Mutations in a nanobody designed against Cas2

The target was the CRISPR-associated endonuclease Cas2 from Achromobacter.

Target sequence: MAHYFIAYDLTNASQERYQELEDLIESLGTSVHLQYSVFYLRSNMELKALRDTIGTKINKNEKLMVIDAKNCIGKGHGNDWDTLLAVWKRP

Starting nanobody, numbered sequentially along the chain: QVQLQESGGGLVQAGGSLRLSCVASGRTFGLKAMVWFRQAPGKERKFVAAIYKGRTFYAESVKGRFTISRDNAKNTVHLQMNSLKPEDTAVYYCHSTDYELGVDYWGKGTQVTVSS

Predicted starting complex, target first:
Amino acid sequence: MAHYFIAYDLTNASQERYQELEDLIESLGTSVHLQYSVFYLRSNMELKALRDTIGTKINKNEKLMVIDAKNCIGKGHGNDWDTLLAVWKRP
Amino acid sequence: QVQLQESGGGLVQAGGSLRLSCVASGRTFGLKAMVWFRQAPGKERKFVAAIYKGRTFYAESVKGRFTISRDNAKNTVHLQMNSLKPEDTAVYYCHSTDYELGVDYWGKGTQVTVSS
């Protein structure tokens, strides 16, 4: 299991497009929606496979970044950070 | 606890079709997405299709050929595989995550072999 952060920029996207992308990310493992366009995701998928899968919902001029993280520190997320740490510490 | 059991794999000629099923049993109330993965020999496990909140998602390599569906009354997810190619040969696994516990569940897999 790896720890990923997923960050994206959509351009002029509808609420429905945001929701569709969020649902896709949530379907791929245990996730926490940390910021408007940033997710934490714990998953068995490989880095490239995650980028390719999520990328099917990212248009040509939009942006996607998938980060395989060794550690992380946050500020201002409140209870969402506690949830992230609980998931992170699982064996 | 949850158990996932795949069925419907087998040997089929290229261009043919198969229908896989994944039956969930146990504490299934909390399951999130139902996801199909596949693993060819010597290769990494790859995403195939997911169904979550009434939405369906597909890997680019299977889009238009495979269809995922869910029967909530029977706690069953199906993968209809049409226009099969030799490169679809793999063990197909069913996967889900519990909403609140975040625990991952995997089936034992079902072999699909597509001959030319």
């Amino acid at each position: 299991m790896a720890h990923y952060f997923i960050a994206y920029d959509l351009t002029n996207a509808s609420q429905e497009r945001y929701q569709e992308l969020e649902d896709l990310i949530e379907s791929l493992g245990t996730s926490v929606h940390l910021q408007y366009s940033v997710f934490y995701l714990r998953s068995n998928m490989e880095l490239k496979a995650l980028r390719d899968t999520i990328g099917t919902k990212i248009n040509k001029n939009e942006k996607l970044m998938v980060i395989d993280a060794k550690n992380c520190i946050g500020k201002g997320h409140g209870n969402d950070w506690d949830t992230l740490l609980a998931v992170w510490k699982r064996p | 606890q949850v158990q996932l059991q795949e069925s419907g794999g087998g040997l089929v000629q290229a261009g043919g079709s198969l229908r896989l099923s994944c039956v969930a049993s146990g504490r299934t109330f909390g399951l999130k997405a139902m996801v199909w993965f596949r693993q060819a020999p010597g290769k990494e496990r790859k995403f195939v299709a997911a169904i979550y909140k009434g939405r369906t998602f597909y890997a680019e390599s299977v889009k238009g050929r495979f269809t995922i569906s869910r029967d909530n009354a029977k706690n069953t997810v199906h993968l209809q595989m049409n226009s099969l190619k030799p490169e679809d040969t793999a063990v197909y696994y069913c996967h889900s995550t519990d909403y609140e516990l975040g625990v991952d569940y995997w089936g034992k897999g079902t072999q699909v072999t597509v001959s030319s």

All structures and binding changes described here were predicted by computation, and none was observed experimentally.

The first trial combined the binder mutations F57T and G102Q, and the predicted verdict was strongly destabilizing for binding. In the starting design, which served as the parent, F57 in CDR2 lay against target D23, L24 and K57, while the backbone of G102 in CDR3 hydrogen-bonded to target T30 and R90. The variant had no reliable pose, and the loss of the ring could not be separated from the added bulk in CDR3.

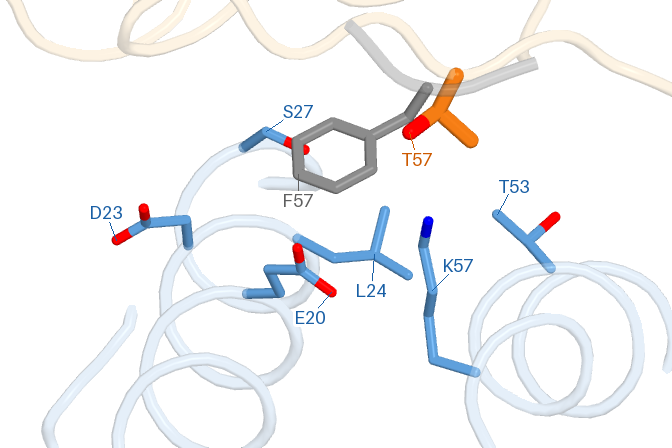
F57T, with the old side chain in gray, the new in orange and target residues, including D23, L24 and K57, in blue. Here and below, any dashes link polar atoms that lie close in one sampled model; the text goes by what most predictions agree on, which may be fewer bonds.

K53Y sharply lowered predicted affinity. This CDR2 lysine had formed salt bridges with D23 and E26 on a target helix. Tyrosine offers these acids no positive charge, which may explain why the variant could not be placed with confidence.

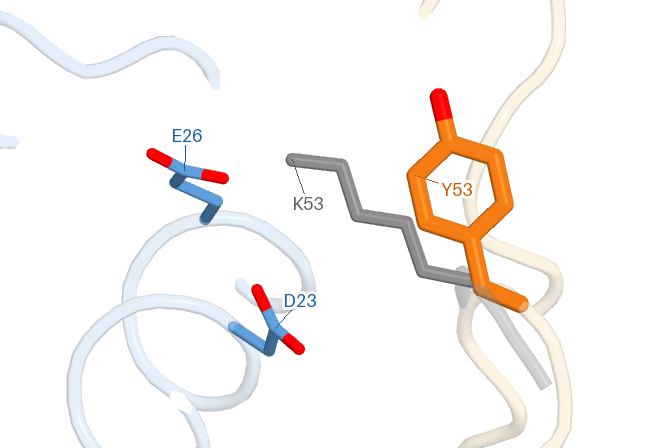
K53Y beside target D23 and E26.

D104S probably made little difference to modelled binding. In CDR3, the aspartate had only grazed target M1 and T30, and the serine was similarly peripheral to M1 and N44. Binder Y99 gained contact with target T30, perhaps offsetting the loss of binder F57's contact with target K57 and binder L101's bond to target R90. The mutation was not kept.

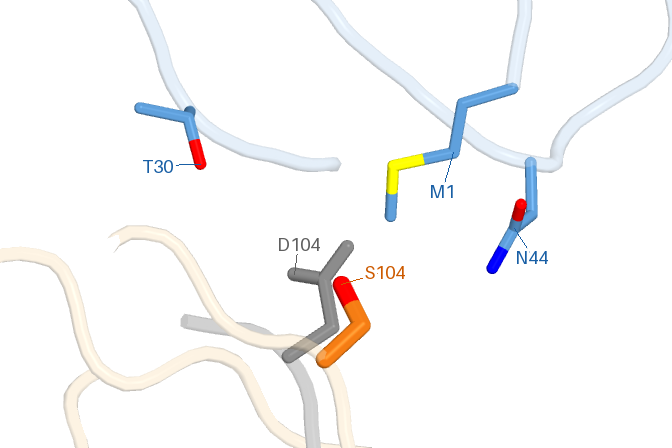
D104S with target M1, T30 and N44.

The pairing of F57V and V103Q was predicted to be stabilizing for binding, and it became the new parent. In a shifted pose, V57 met target E20 and K57, whereas the phenylalanine had met D23, L24 and K57. Binder position 103 stayed marginal, brushing target M1 instead of R90. In the framework, F37 reached target T53, and E44 exchanged an unfavorable approach to target E46 for a salt bridge with K48, although K32 in CDR1 lost its bonds to the target backbone. Better charge pairing may have contributed, but neither mutation could be credited alone.

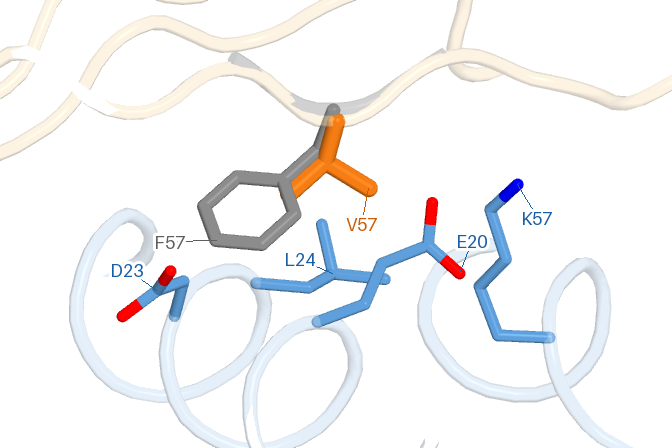
F57V near target E20, D23, L24 and K57, with the old binder laid onto the new pose.

Y52L left predicted affinity essentially unchanged and was not adopted. The CDR2 tyrosine had rested on target D23 and E26 and hydrogen-bonded to E26. Leucine kept only the packing against E26, and binder V57 lost contact with target K57, suggesting that neither the ring nor its hydroxyl was indispensable.

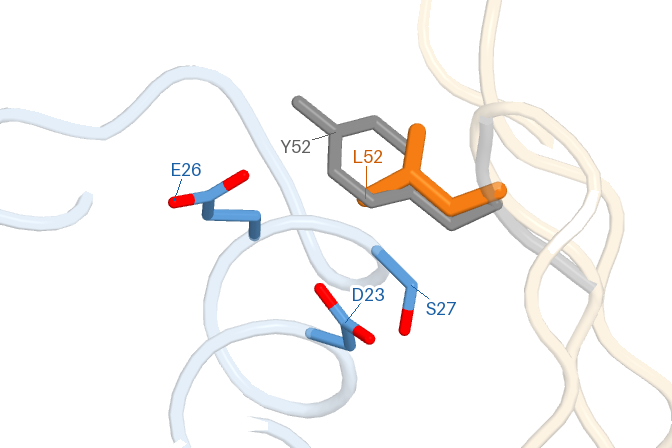
Y52L beside target D23, E26 and S27.

Y52E probably caused a severe impairment of modelled binding. The tyrosine's contacts with target D23 and E26 gave way to an uncertain pose. A carboxylate here would face both acids, making repulsion a likely cause.

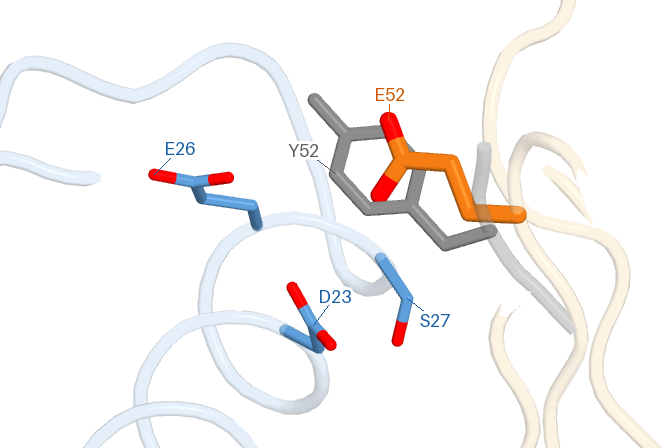
Y52E laid onto the parent's pose, near target D23, E26 and S27.

For Y52G, the computed verdict was strongly destabilizing, and no dependable pose emerged. Glycine left no side chain to cover target D23 or E26 and may also have loosened CDR2. Set beside the leucine result, this suggested that some side-chain contact with the helix was needed.

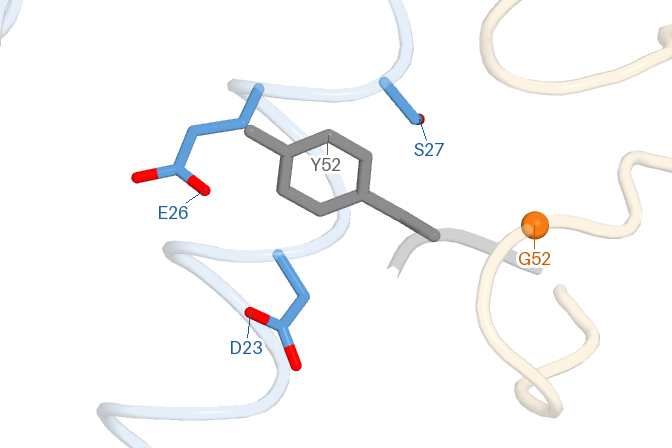
Y52G with target D23, E26 and S27.

Together, Y99M and E100K greatly lowered predicted affinity. In CDR3, Y99 had lain over target G29 and T30 and hydrogen-bonded to the backbone of E26, and both mutated residues had bonded to target R90 through their own backbones. The variant lacked a credible pose. Loss of the tyrosine, a new positive charge near the target arginine, or both could have been responsible.

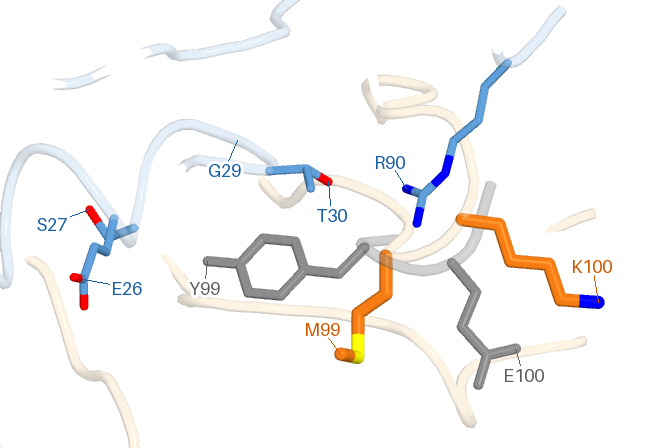
Y99M and E100K laid onto the parent's pose, near target E26, G29, T30 and R90.

A50N was predicted to impair binding severely. This CDR2 alanine made only glancing contact with target S27, so lost contacts hardly explained why the variant had no trustworthy pose. The larger, polar asparagine may simply have lacked room.

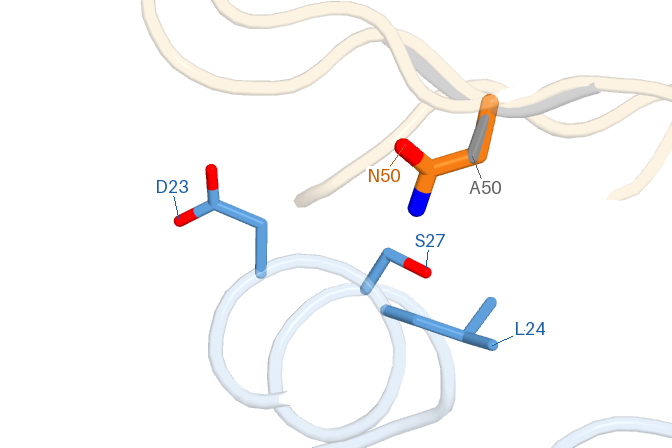
A50N laid onto the parent's pose, near target D23, L24 and S27.

Y52N was computed to be roughly neutral for binding, and the parent was retained. Asparagine gave up the tyrosine's packing but hydrogen-bonded to both target D23 and E26, while binder K53 gained a salt bridge with that same glutamate. Binder F37, V57 and Y99 each lost a contact. An uncharged hydrogen-bond donor thus seemed able to stand in for the ring.

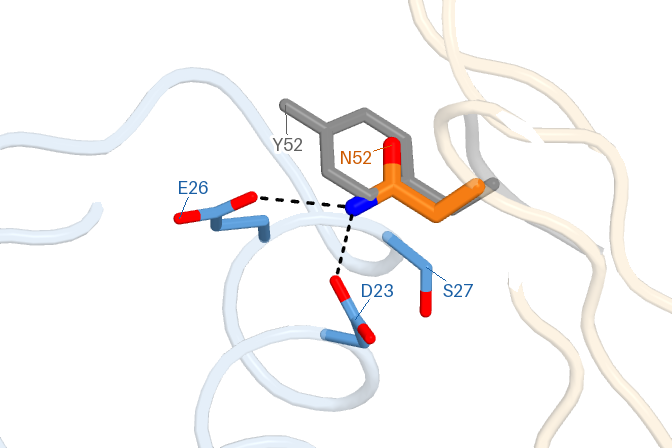
Y52N beside target D23, E26 and S27.

R55E lowered predicted affinity steeply. The CDR2 arginine had lain along target Q19 and D23, forming a salt bridge with the latter. The glutamate, presumably repelled by that acid, ended up skimming target T56 and K57 in a shifted pose. New packing appeared elsewhere, but the salt bridge between binder E44 and target K48 was lost.

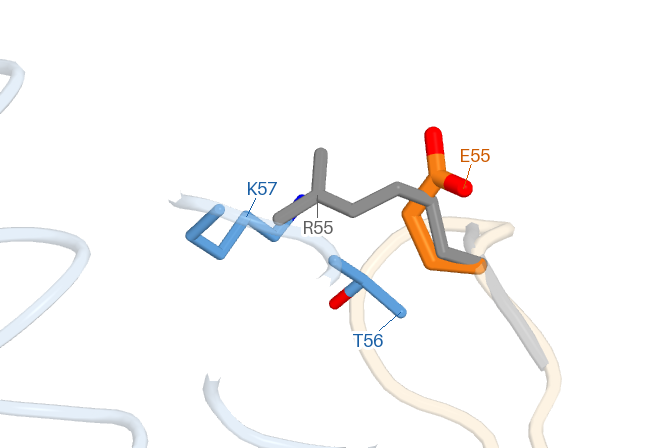
R55E near target T56 and K57, with the old binder laid onto the new pose.

V35T probably impaired binding in the model. The CDR1 valine had sat against target S27, which threonine scarcely reached, and binder F37 lost contact with target T53. Since the two side chains are similar in shape, the position appeared to prefer a methyl group to a hydroxyl.

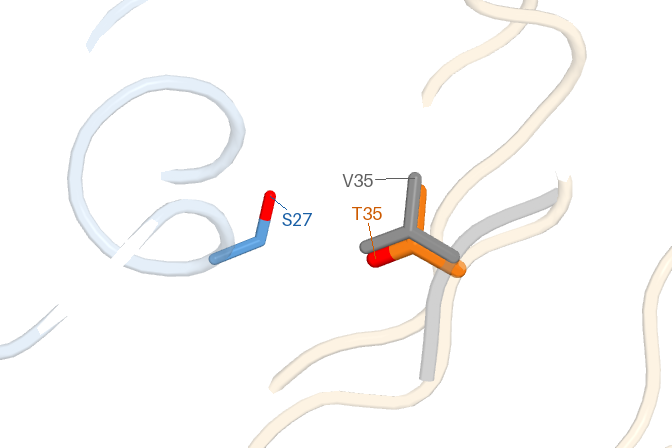
V35T beside target S27.

For T97V, the predicted verdict was stabilizing, and the mutation was carried forward. Both side chains at this CDR3 position packed against target G29, and binder Y52 gained contact with target S27. Replacing a hydroxyl with a methyl may have suited a spot enclosed by target L28 and G29, although the contacts changed too little to establish this.

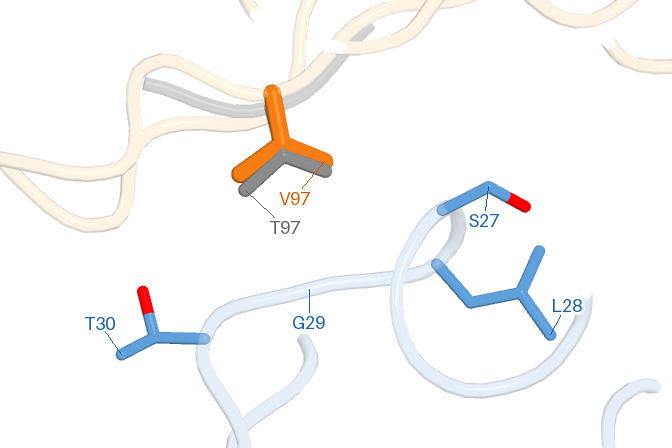
T97V with target S27, L28, G29 and T30.

V57A markedly lowered predicted affinity relative to the new parent. Valine had contacted target E20, L24 and K57, whereas alanine only brushed T56 and K57. The pose shifted, restoring some polar contacts of the starting design but separating binder F47 from target L24 and removing the packing of binder E44 on target K48. A single methyl was probably too small to fill the space between the target helices.

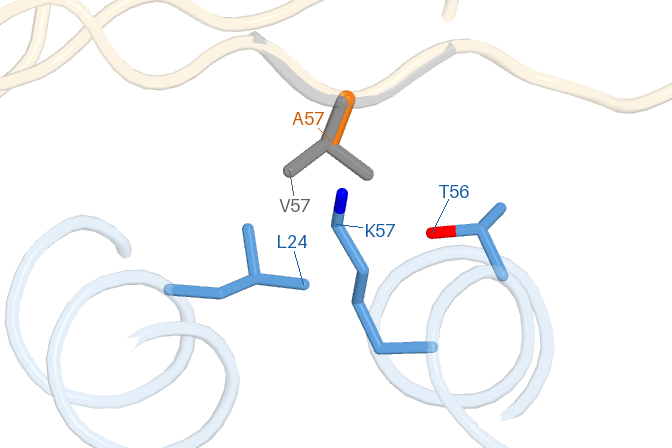
V57A near target L24, T56 and K57, with the old binder laid onto the new pose.

G102A was predicted to improve binding greatly, and the variant became the parent. Glycine had made only faint contact with target M1 and N44. Alanine nestled against target T30, R42 and R90, and its backbone hydrogen-bonded to R42. Elsewhere in CDR3, H95 reached target L28, Q103 bonded to the backbone of target P91, and D104 bonded to target S43, while binder V57 and Y99 each lost a contact. The methyl plausibly filled a small hollow and steadied the loop in a shape that engaged its neighbors.

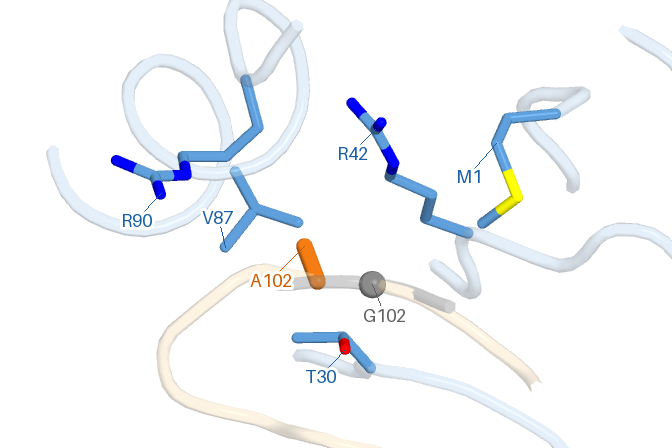
G102A among target residues including T30, R42 and R90.

The combination of V35E and Y52F was computed to be strongly destabilizing for binding. Both original residues had touched target S27, and Y52 had also contacted target D23 and hydrogen-bonded to E26. No reliable pose remained. Given the earlier tolerance of Y52L and the cost of V35T, a buried charge at binder position 35 was the likelier cause, though it was not tested alone.

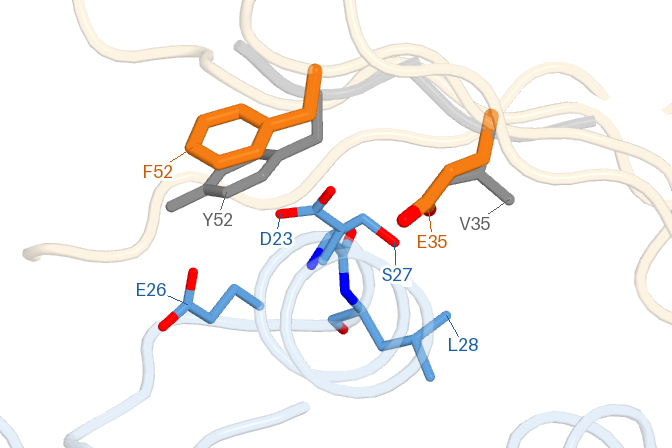
V35E and Y52F laid onto the parent's pose, near target D23, E26, S27 and L28.

Y52R with Y99F lowered predicted affinity. R52 formed a salt bridge with target E26 but no longer covered D23. F99 stayed on target T30 and gained a backbone bond to R90, yet lacked the tyrosine's hydrogen bonds to target S31 and the backbone of E26 and G29. Binder A102, D104 and W106 also lost hydrogen bonds. Weakening of this CDR3 network may have outweighed the new charge pairing, but the two mutations were not separated.

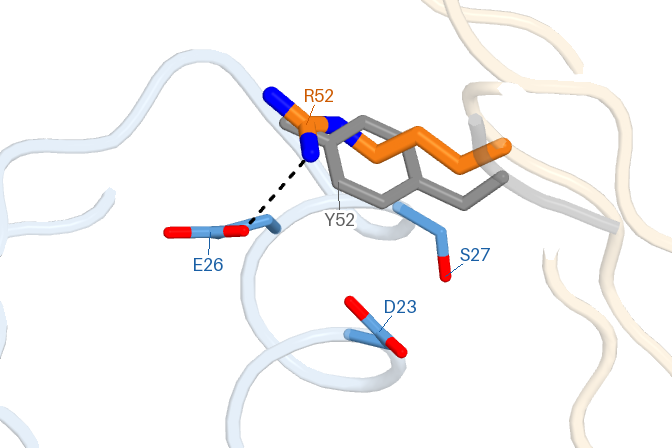
Y52R beside target D23, E26 and S27.

R55Q probably impaired modelled binding severely. The binder took a different pose, in which glutamine merely grazed target T56 and K57, and the arginine's contacts with target Q19 and D23 were gone. Since neutral and acidic replacements both fared badly, the salt bridge to target D23 appeared to help orient the binder.

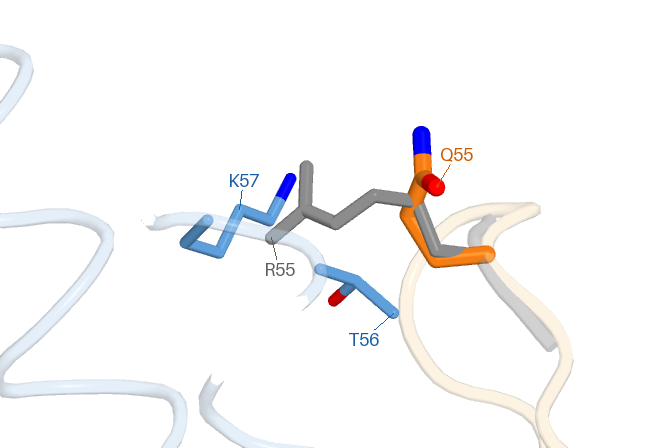
R55Q near target T56 and K57, with the old binder laid onto the new pose.

For V97L, the predicted verdict was strongly destabilizing. Valine had fitted against target L28 and G29, whereas the leucine variant could not be positioned reliably. Threonine and valine are both compact and branched at the beta carbon, so the longer leucine probably exceeded the available space.

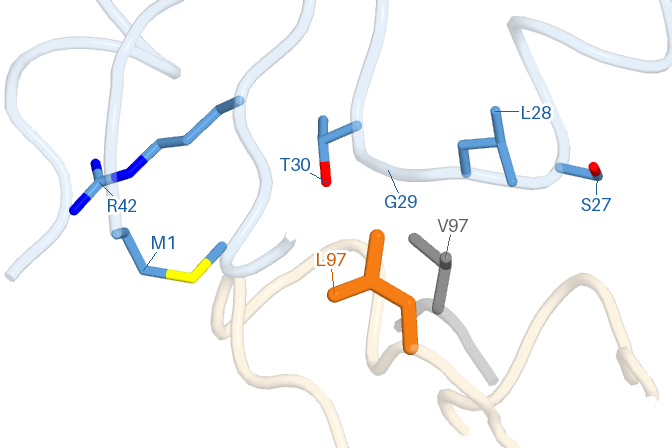
V97L among target residues including L28, G29 and T30.

The best design overall carried F57V, T97V, G102A and V103Q, and it was predicted to bind far better than the starting nanobody, with a confidently modelled interface.

Final sequence: QVQLQESGGGLVQAGGSLRLSCVASGRTFGLKAMVWFRQAPGKERKFVAAIYKGRTVYAESVKGRFTISRDNAKNTVHLQMNSLKPEDTAVYYCHSVDYELAQDYWGKGTQVTVSS

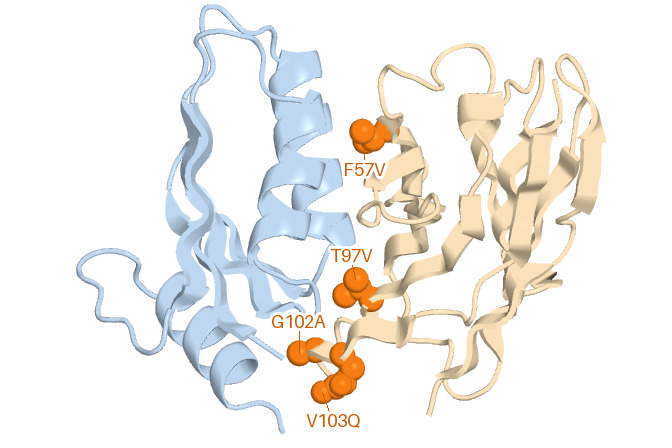
The final complex, with the target in pale blue, the binder in pale orange and side chains that differ from the start as orange spheres.

Taken together, the predictions favored a binder that met the target's acidic helix with positive or neutral CDR2 residues. Arginine at position 55 paired with target D23, and lysine at 53 mattered at least in the starting pose. Binder position 52 accepted tyrosine, leucine or asparagine against target E26, while valine served at 57. In CDR3, the predictions favored compact nonpolar side chains, with valine at 97 against target L28 and G29 and alanine at 102 against target T30, R42 and R90. Around them, binder Y99 and D104 supplied hydrogen bonds, V35, F37 and F47 supplied packing, and E44 paired with target K48. The binder changes to avoid were acids facing the acidic helix, loss of the positive charge at 55, trimming 52 to glycine or 57 to alanine, added polarity at 35, and larger side chains at 50 or 97.